# Side-chain changes in a minibinder against a nuclear transport factor 2 family protein

Our target is a nuclear transport factor 2 family protein from Rhodobacterales: MLAADILQKFVDEMGEAVMRERFDDYRAGVRLPLDILTSVASLTVSTVEDLRGGFDDFTEMLRNRSVTDMIRVVMDAGFESPDCVVGIYETNLLSGDQHVVPPFYSKMWLCRSGDAWQATKIHNTTQDHRWPMLLSRVNPVQWPPKELIQ

We start from this 69-residue minibinder: LEVTEEDKEEIKEDFNFTDEELEEALKELEEAIKSGGEYEAKSPAFRKMVFQMAFMPKRAVQRVIKRNQ

Let's walk across the site. The target offers a strand, S42 to V45, with backbone available for hydrogen bonds. Beside it lies a largely hydrophobic surface that includes I36, F58, M61, L93 and V101, bordered by charged D50, D57 and R65. The binder meets the strand with loop residues 39 to 41, and covers the hydrophobic surface with helix 3 and the following loop.

All the structures and binding effects here are computed predictions, not experimental measurements. Each candidate is built on the best design so far, which we call the template.

## V50L + A54L

Under V50L + A54L, predicted binding is worse. Both changes enlarge side chains on helix 3. L50 keeps target L43 and adds A41, while L54 presses against target I36 and I122, where alanine only grazed the surface. Binder F55 loses target I122, so the added bulk may displace a neighbor. We keep the starting design.

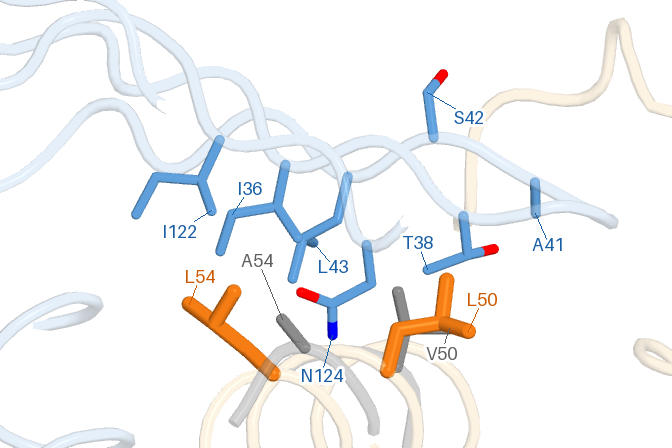
V50L + A54L, with old side chains in gray, new ones in orange, and target residues, including I36, L43 and I122, in blue. Here and below, any dashes link polar atoms that lie close in one sampled model; only those that persist from model to model count as bonds in the text.

## Y39H + M56F

Once Y39H + M56F is made, the binder is predicted to grip more tightly than the template does. H39 preserves the backbone hydrogen bond to target S42. In the loop after helix 3, F56 keeps methionine's contacts with target M61, L93 and V101 and adds L62, R65 and V100. The ring plausibly fills this hydrophobic patch better, though neither change is tested alone. Both go forward.

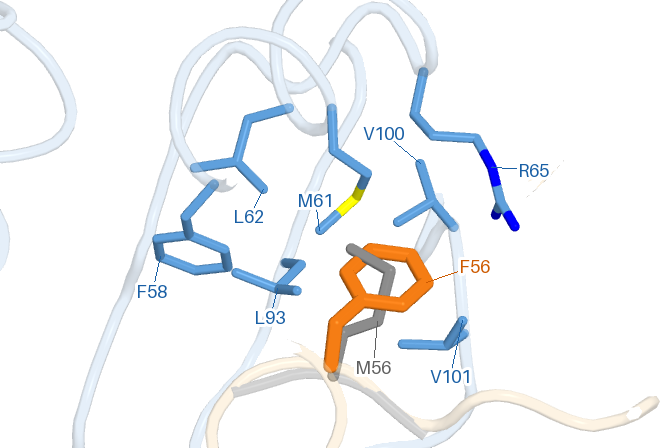
M56F among target M61, L62, R65, L93, V100 and V101.

## A41R + R47W

The modelled effect of A41R + R47W on binding is strongly detrimental. On helix 3, tryptophan lies against target L43, V45, D50 and G54, but gives up arginine's salt bridge to D50 and hydrogen bond to the T44 backbone. Binder positions 39 and 41 also lose their backbone bonds to target S42. Extra packing apparently cannot replace these polar links, and the template stays.

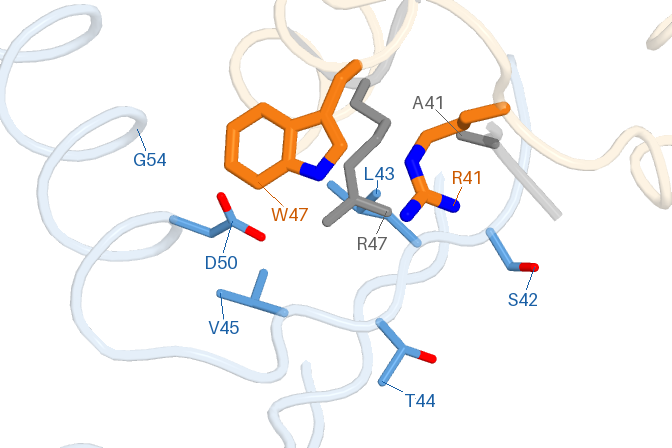
A41R + R47W beside target S42, T44 and D50.

## E13R + I33L + R59E

The E13R + I33L + R59E mutant is expected to bind less avidly than the template, so we leave it. Binder position 13, on helix 1, has no stable target contact either way. Position 33, on helix 2, still grazes target V40, and position 59, on helix 4, loses a faint touch on target P102. These contacts don't explain the decline.

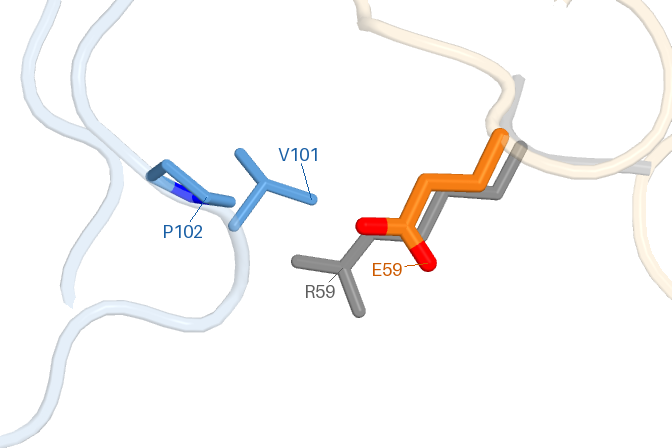
R59E near target V101 and P102.

## G37W + R59L

Turning to G37W + R59L, predicted binding worsens sharply. Loop residue W37 only skims the target around S39, and L59 remains marginal at target P102. Elsewhere, some contacts form, while binder L29 and P57 lose target V40 and V101, respectively. The loop may need glycine's flexibility, but the contacts give no clear cause. Neither change is kept.

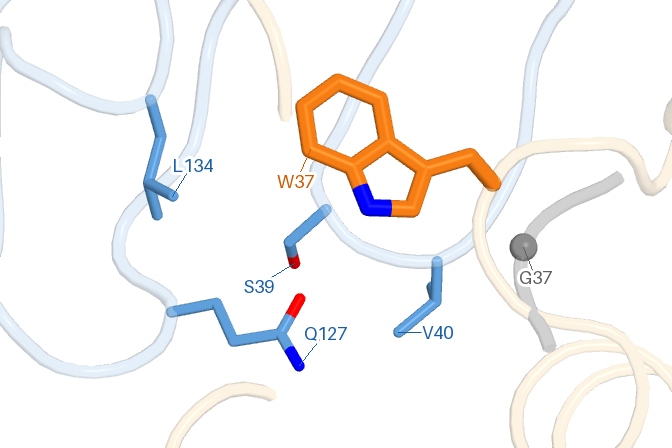
G37W near target S39, V40 and L134.

## Q52M + F55N

Under Q52M + F55N, computed binding is better. On helix 3, Q52 only brushed the target, whereas M52 settles against target D57, F58 and M61. N55 keeps target F58 but lets go of I122. A nonpolar side chain at 52 may suit this greasy surface, although we can't separate the two changes. This becomes the template.

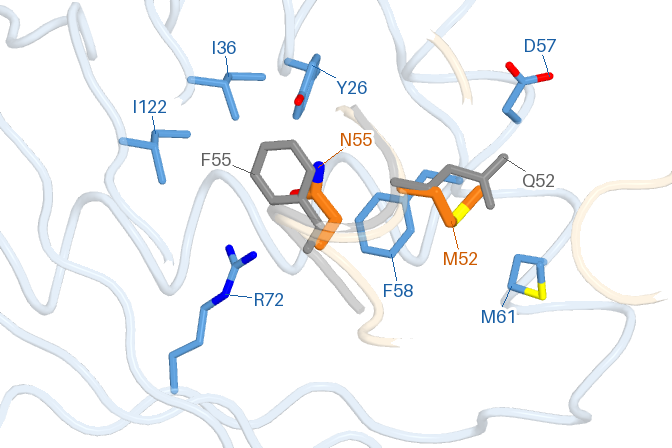
Q52M + F55N with target D57, F58, M61 and I122.

## P57K + R59K + Q62M

Once P57K + R59K + Q62M is made, we expect a far looser grip. Loop residue K57 still meets target F104, and K59 has no steady partner. On helix 4, M62 trades a hydrogen bond to the target's T126 backbone for packing. The binder shifts, and its F56 loses target F58 and L62, perhaps because proline held the loop in shape. The template stands.

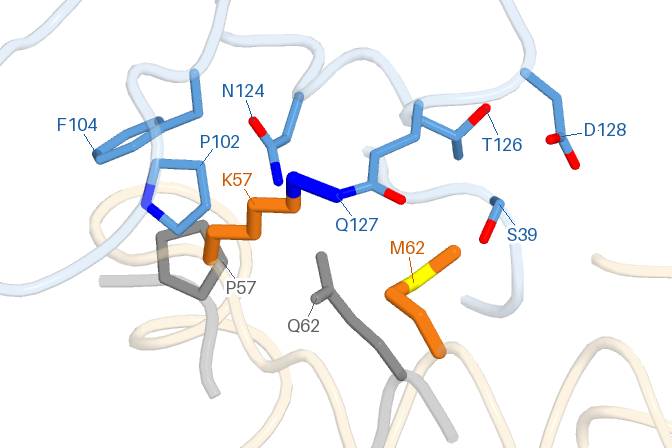
P57K + Q62M near target F104, N124 and T126.

## F51L + Q69M

The predicted effect of F51L + Q69M is severely detrimental. On helix 3, F51 spans target I36, L43, V45 and G54; leucine reaches only L43 and G54. Binder E40 also loses its hydrogen bonds to target T44. Terminal position 69 is peripheral either way, so the missing ring is the likelier cause. We keep neither change.

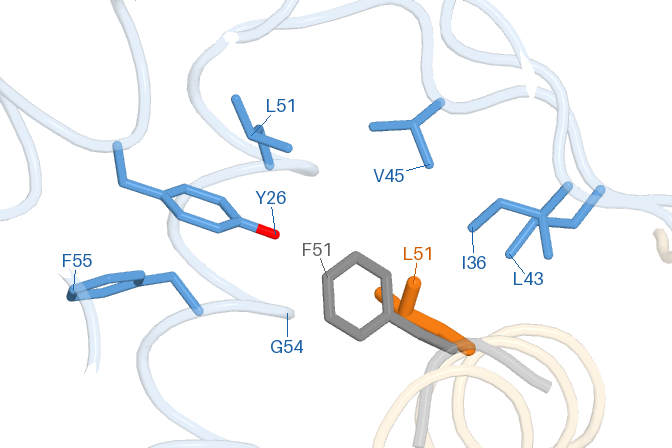
F51L against target I36, L43, V45 and G54.

## D14V + A54H

The D14V + A54H mutant is predicted to bind far less avidly, and we set it aside. V14, on helix 1, hardly reaches the target. H54 adds packing against target I36 and I122 and a further hydrogen bond to N124, yet binder M52 and F56 both lose target F58. As with leucine, a larger residue at 54 seems to gain contacts at its neighbors' expense.

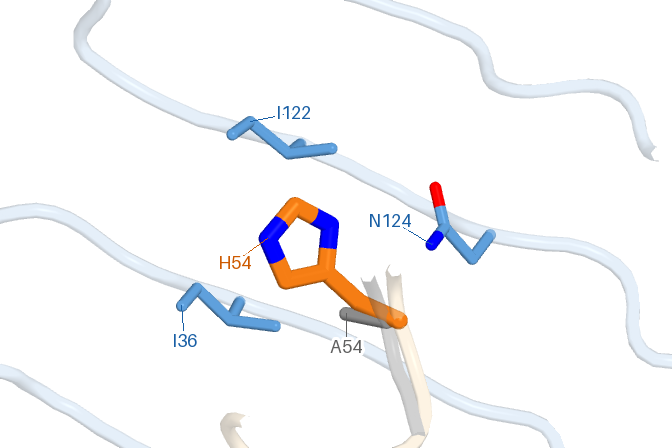
A54H beside target I36, I122 and N124.

## G37L + E40Y

For G37L + E40Y, modelled binding worsens greatly. L37, like glycine, only skirts target S39 to A41. Y40 rests on target S42, but glutamate's hydrogen bonds to target S42 and T44 are gone, as is its packing against L43. Losing those ties to the strand could explain the result, and replacing glycine may contribute. The template is unchanged.

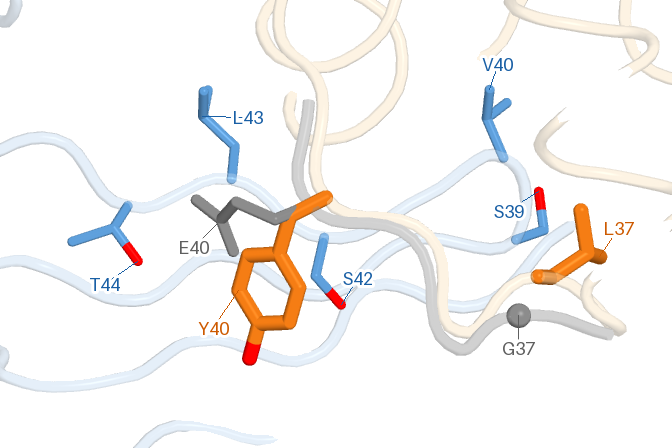
G37L + E40Y along target S39, V40, S42, L43 and T44.

## M52L + K58L + I65V

Under M52L + K58L + I65V, predicted binding is better. L52 retains target D57, F58 and M61, and V65, on helix 4, retains target V40. Loop residue L58 still meets target M61, but no longer puts a positive charge beside target R65, which now forms a salt bridge with binder D14. Relief of repulsion is a reasonable inference, though no change is isolated. All three go forward.

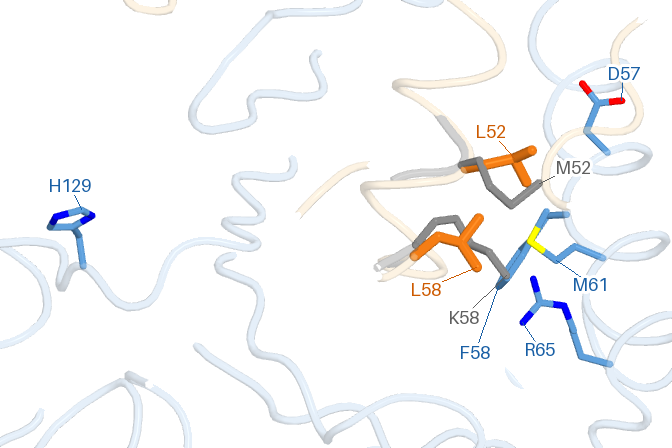
M52L + K58L with target D57, F58, M61 and R65.

## A32I + H39I + R47N

Once A32I + H39I + R47N is made, the computed grip is much looser. I32, on helix 2, has no lasting contact, and I39 loses the backbone bond to target S42. Short, neutral N47 keeps target L43 but bonds to neither D50 nor T44. Binder E40 releases target T44 too, suggesting that the attachment along the strand is unravelling. We retain the template.

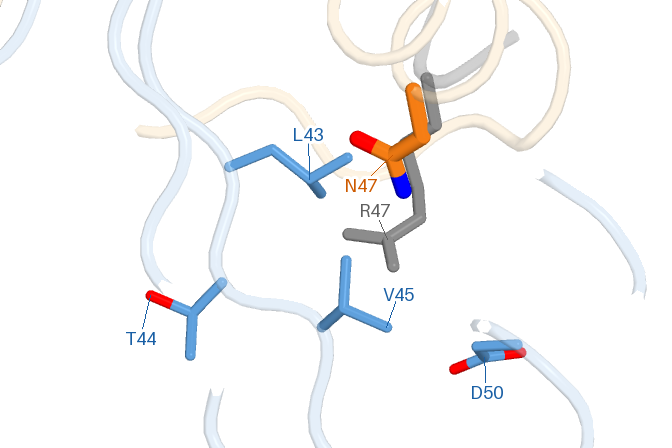
R47N near target L43, T44 and D50.

## R47K + F56L

The expected effect of R47K + F56L is highly unfavorable. Lysine preserves the charge, yet loses the salt bridge to target D50 and the hydrogen bond to T44; arginine's longer, branched end may be needed to span them. L56 gains target F104 but gives up L62, R65, V100 and V101. Either loss could matter, and neither change goes forward.

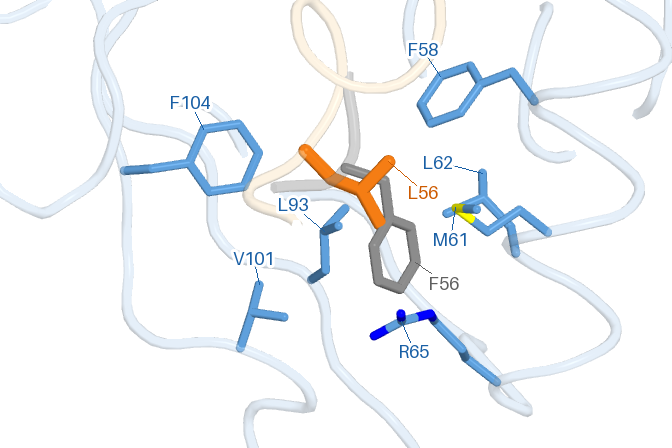
F56L among target F58, M61, L62, L93, V101 and F104.

## F51M + P57L

The F51M + P57L mutant should, by prediction, bind far less avidly. M51 loses target I36, and binder E40 loses target L43 and T44, as it did alongside F51L. L57 adds target V101 and P102, but that apparently cannot offset losing the aromatic ring, proline's rigidity, or both. The template stays.

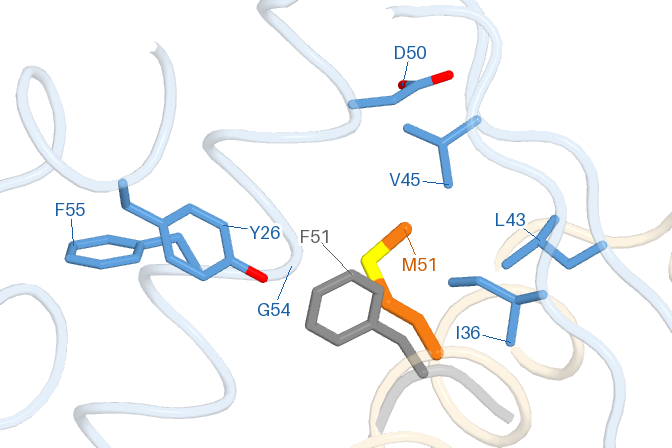
F51M against target I36, L43, V45 and G54.

## H39K + F51V

With H39K + F51V, predicted binding worsens steeply. Of phenylalanine's partners, small V51 reaches only target G54. K39 loses the backbone bond to target S42, and binder E40 and R47 each lose a hydrogen bond to target T44. Packing at 51 may help seat the neighboring polar groups. We drop both changes.

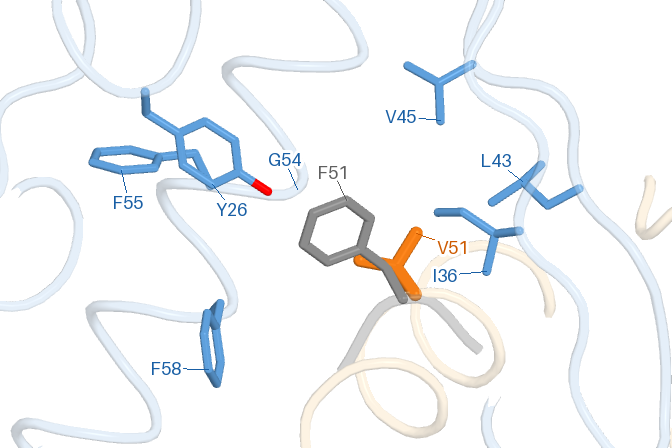
F51V with target I36, L43, V45 and G54.

## A54G + N55F

Under A54G + N55F, modelled binding is essentially unaffected. G54 loses the backbone hydrogen bond to target N124, while F55 adds target I36 and I122 to its contact with F58. Next door, binder F56 loses target F58 and V100. Gains and losses may cancel, and we keep the template.

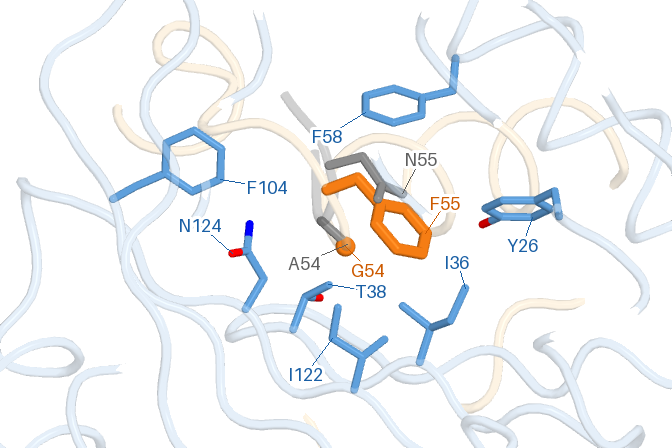
A54G + N55F near target I36, F58, I122 and N124.

## A41M + V65I

Once A41M + V65I is made, the predicted grip is far looser. M41 leans on target L43, but both it and binder H39 lose their backbone bonds to target S42. I65 meets target V40, as it did in earlier templates, so bulk at 41 is the stronger suspect. Neither change is retained.

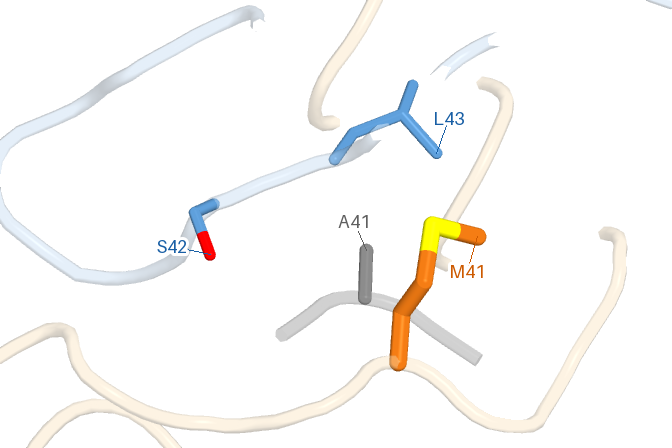
A41M beside target S42 and L43.

## L52M + N55F + Q62L

The computed effect of L52M + N55F + Q62L is about neutral. M52 covers the same target residues as leucine, F55 adds target I122, and L62 settles onto target T126 and Q127. The extra packing brings no clear benefit, so the template stands.

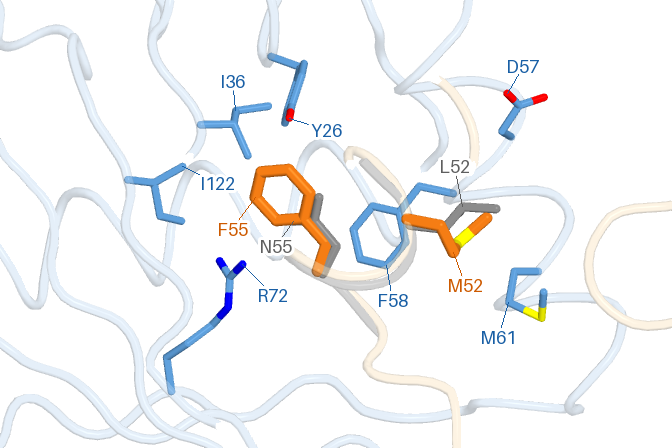
L52M + N55F with target D57, F58, M61 and I122.

## K48R + F56R + P57I

The K48R + F56R + P57I mutant is expected to bind much less avidly. R48, on helix 3, turns packing against target D57 into a salt bridge. But R56 leaves phenylalanine's patch for target F104 and N124, while I57 moves from target F104 and T126 to M61 and R65. Binder L52 and L58 both lose target M61. The loop may be rearranging to avoid burying a charge. We keep the template.

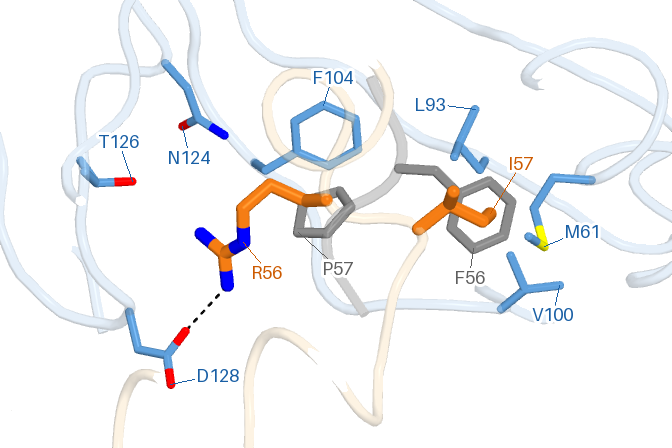
F56R + P57I among target M61, L93, F104 and N124.

## Y39H + Q52L + F55N + M56F + K58L + I65V

These accumulated changes give the best design in the series: LEVTEEDKEEIKEDFNFTDEELEEALKELEEAIKSGGEHEAKSPAFRKMVFLMANFPLRAVQRVVKRNQ

It is predicted to bind far better than the start, and its interface is modelled with confidence.

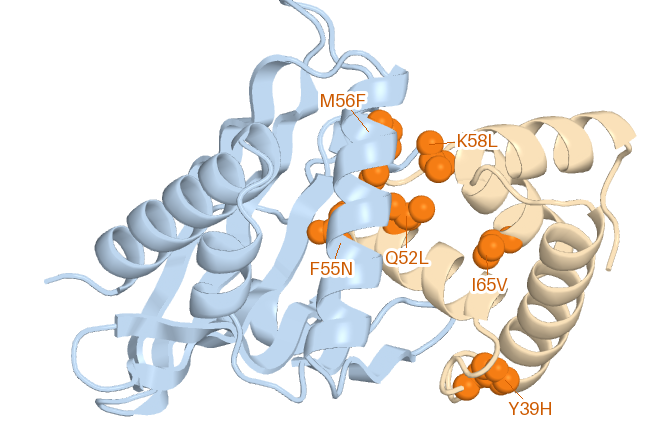
The whole final complex, with the target in pale blue, the binder in pale orange, and side chains that differ from the start as orange spheres.

So what does this target want? The changes come in groups, so preferences at single positions are inferences. Along the target strand, the predictions favor backbone pairing from binder H39 and a small A41 to target S42, hydrogen bonds from binder E40 to target T44, and arginine at 47 to link target T44 and D50.

On the hydrophobic surface, they favor phenylalanine at binder 51, over target I36, L43 and V45, and at binder 56, against target M61, L62, L93 and V101. Around these, the binder does best with leucine or methionine at 52, a small residue at 54, proline at 57, and an uncharged leucine at 58 near target R65, which can pair with binder D14. Position 55 accepts asparagine or phenylalanine.

The predictions argue against bulk at binder 37, 41 or 54, against replacing E40, R47 or P57, and against trading the rings at 51 and 56 for smaller side chains or, at 56, a charge. New contacts seldom pay when they unsettle the strand pairing or these aromatic anchors.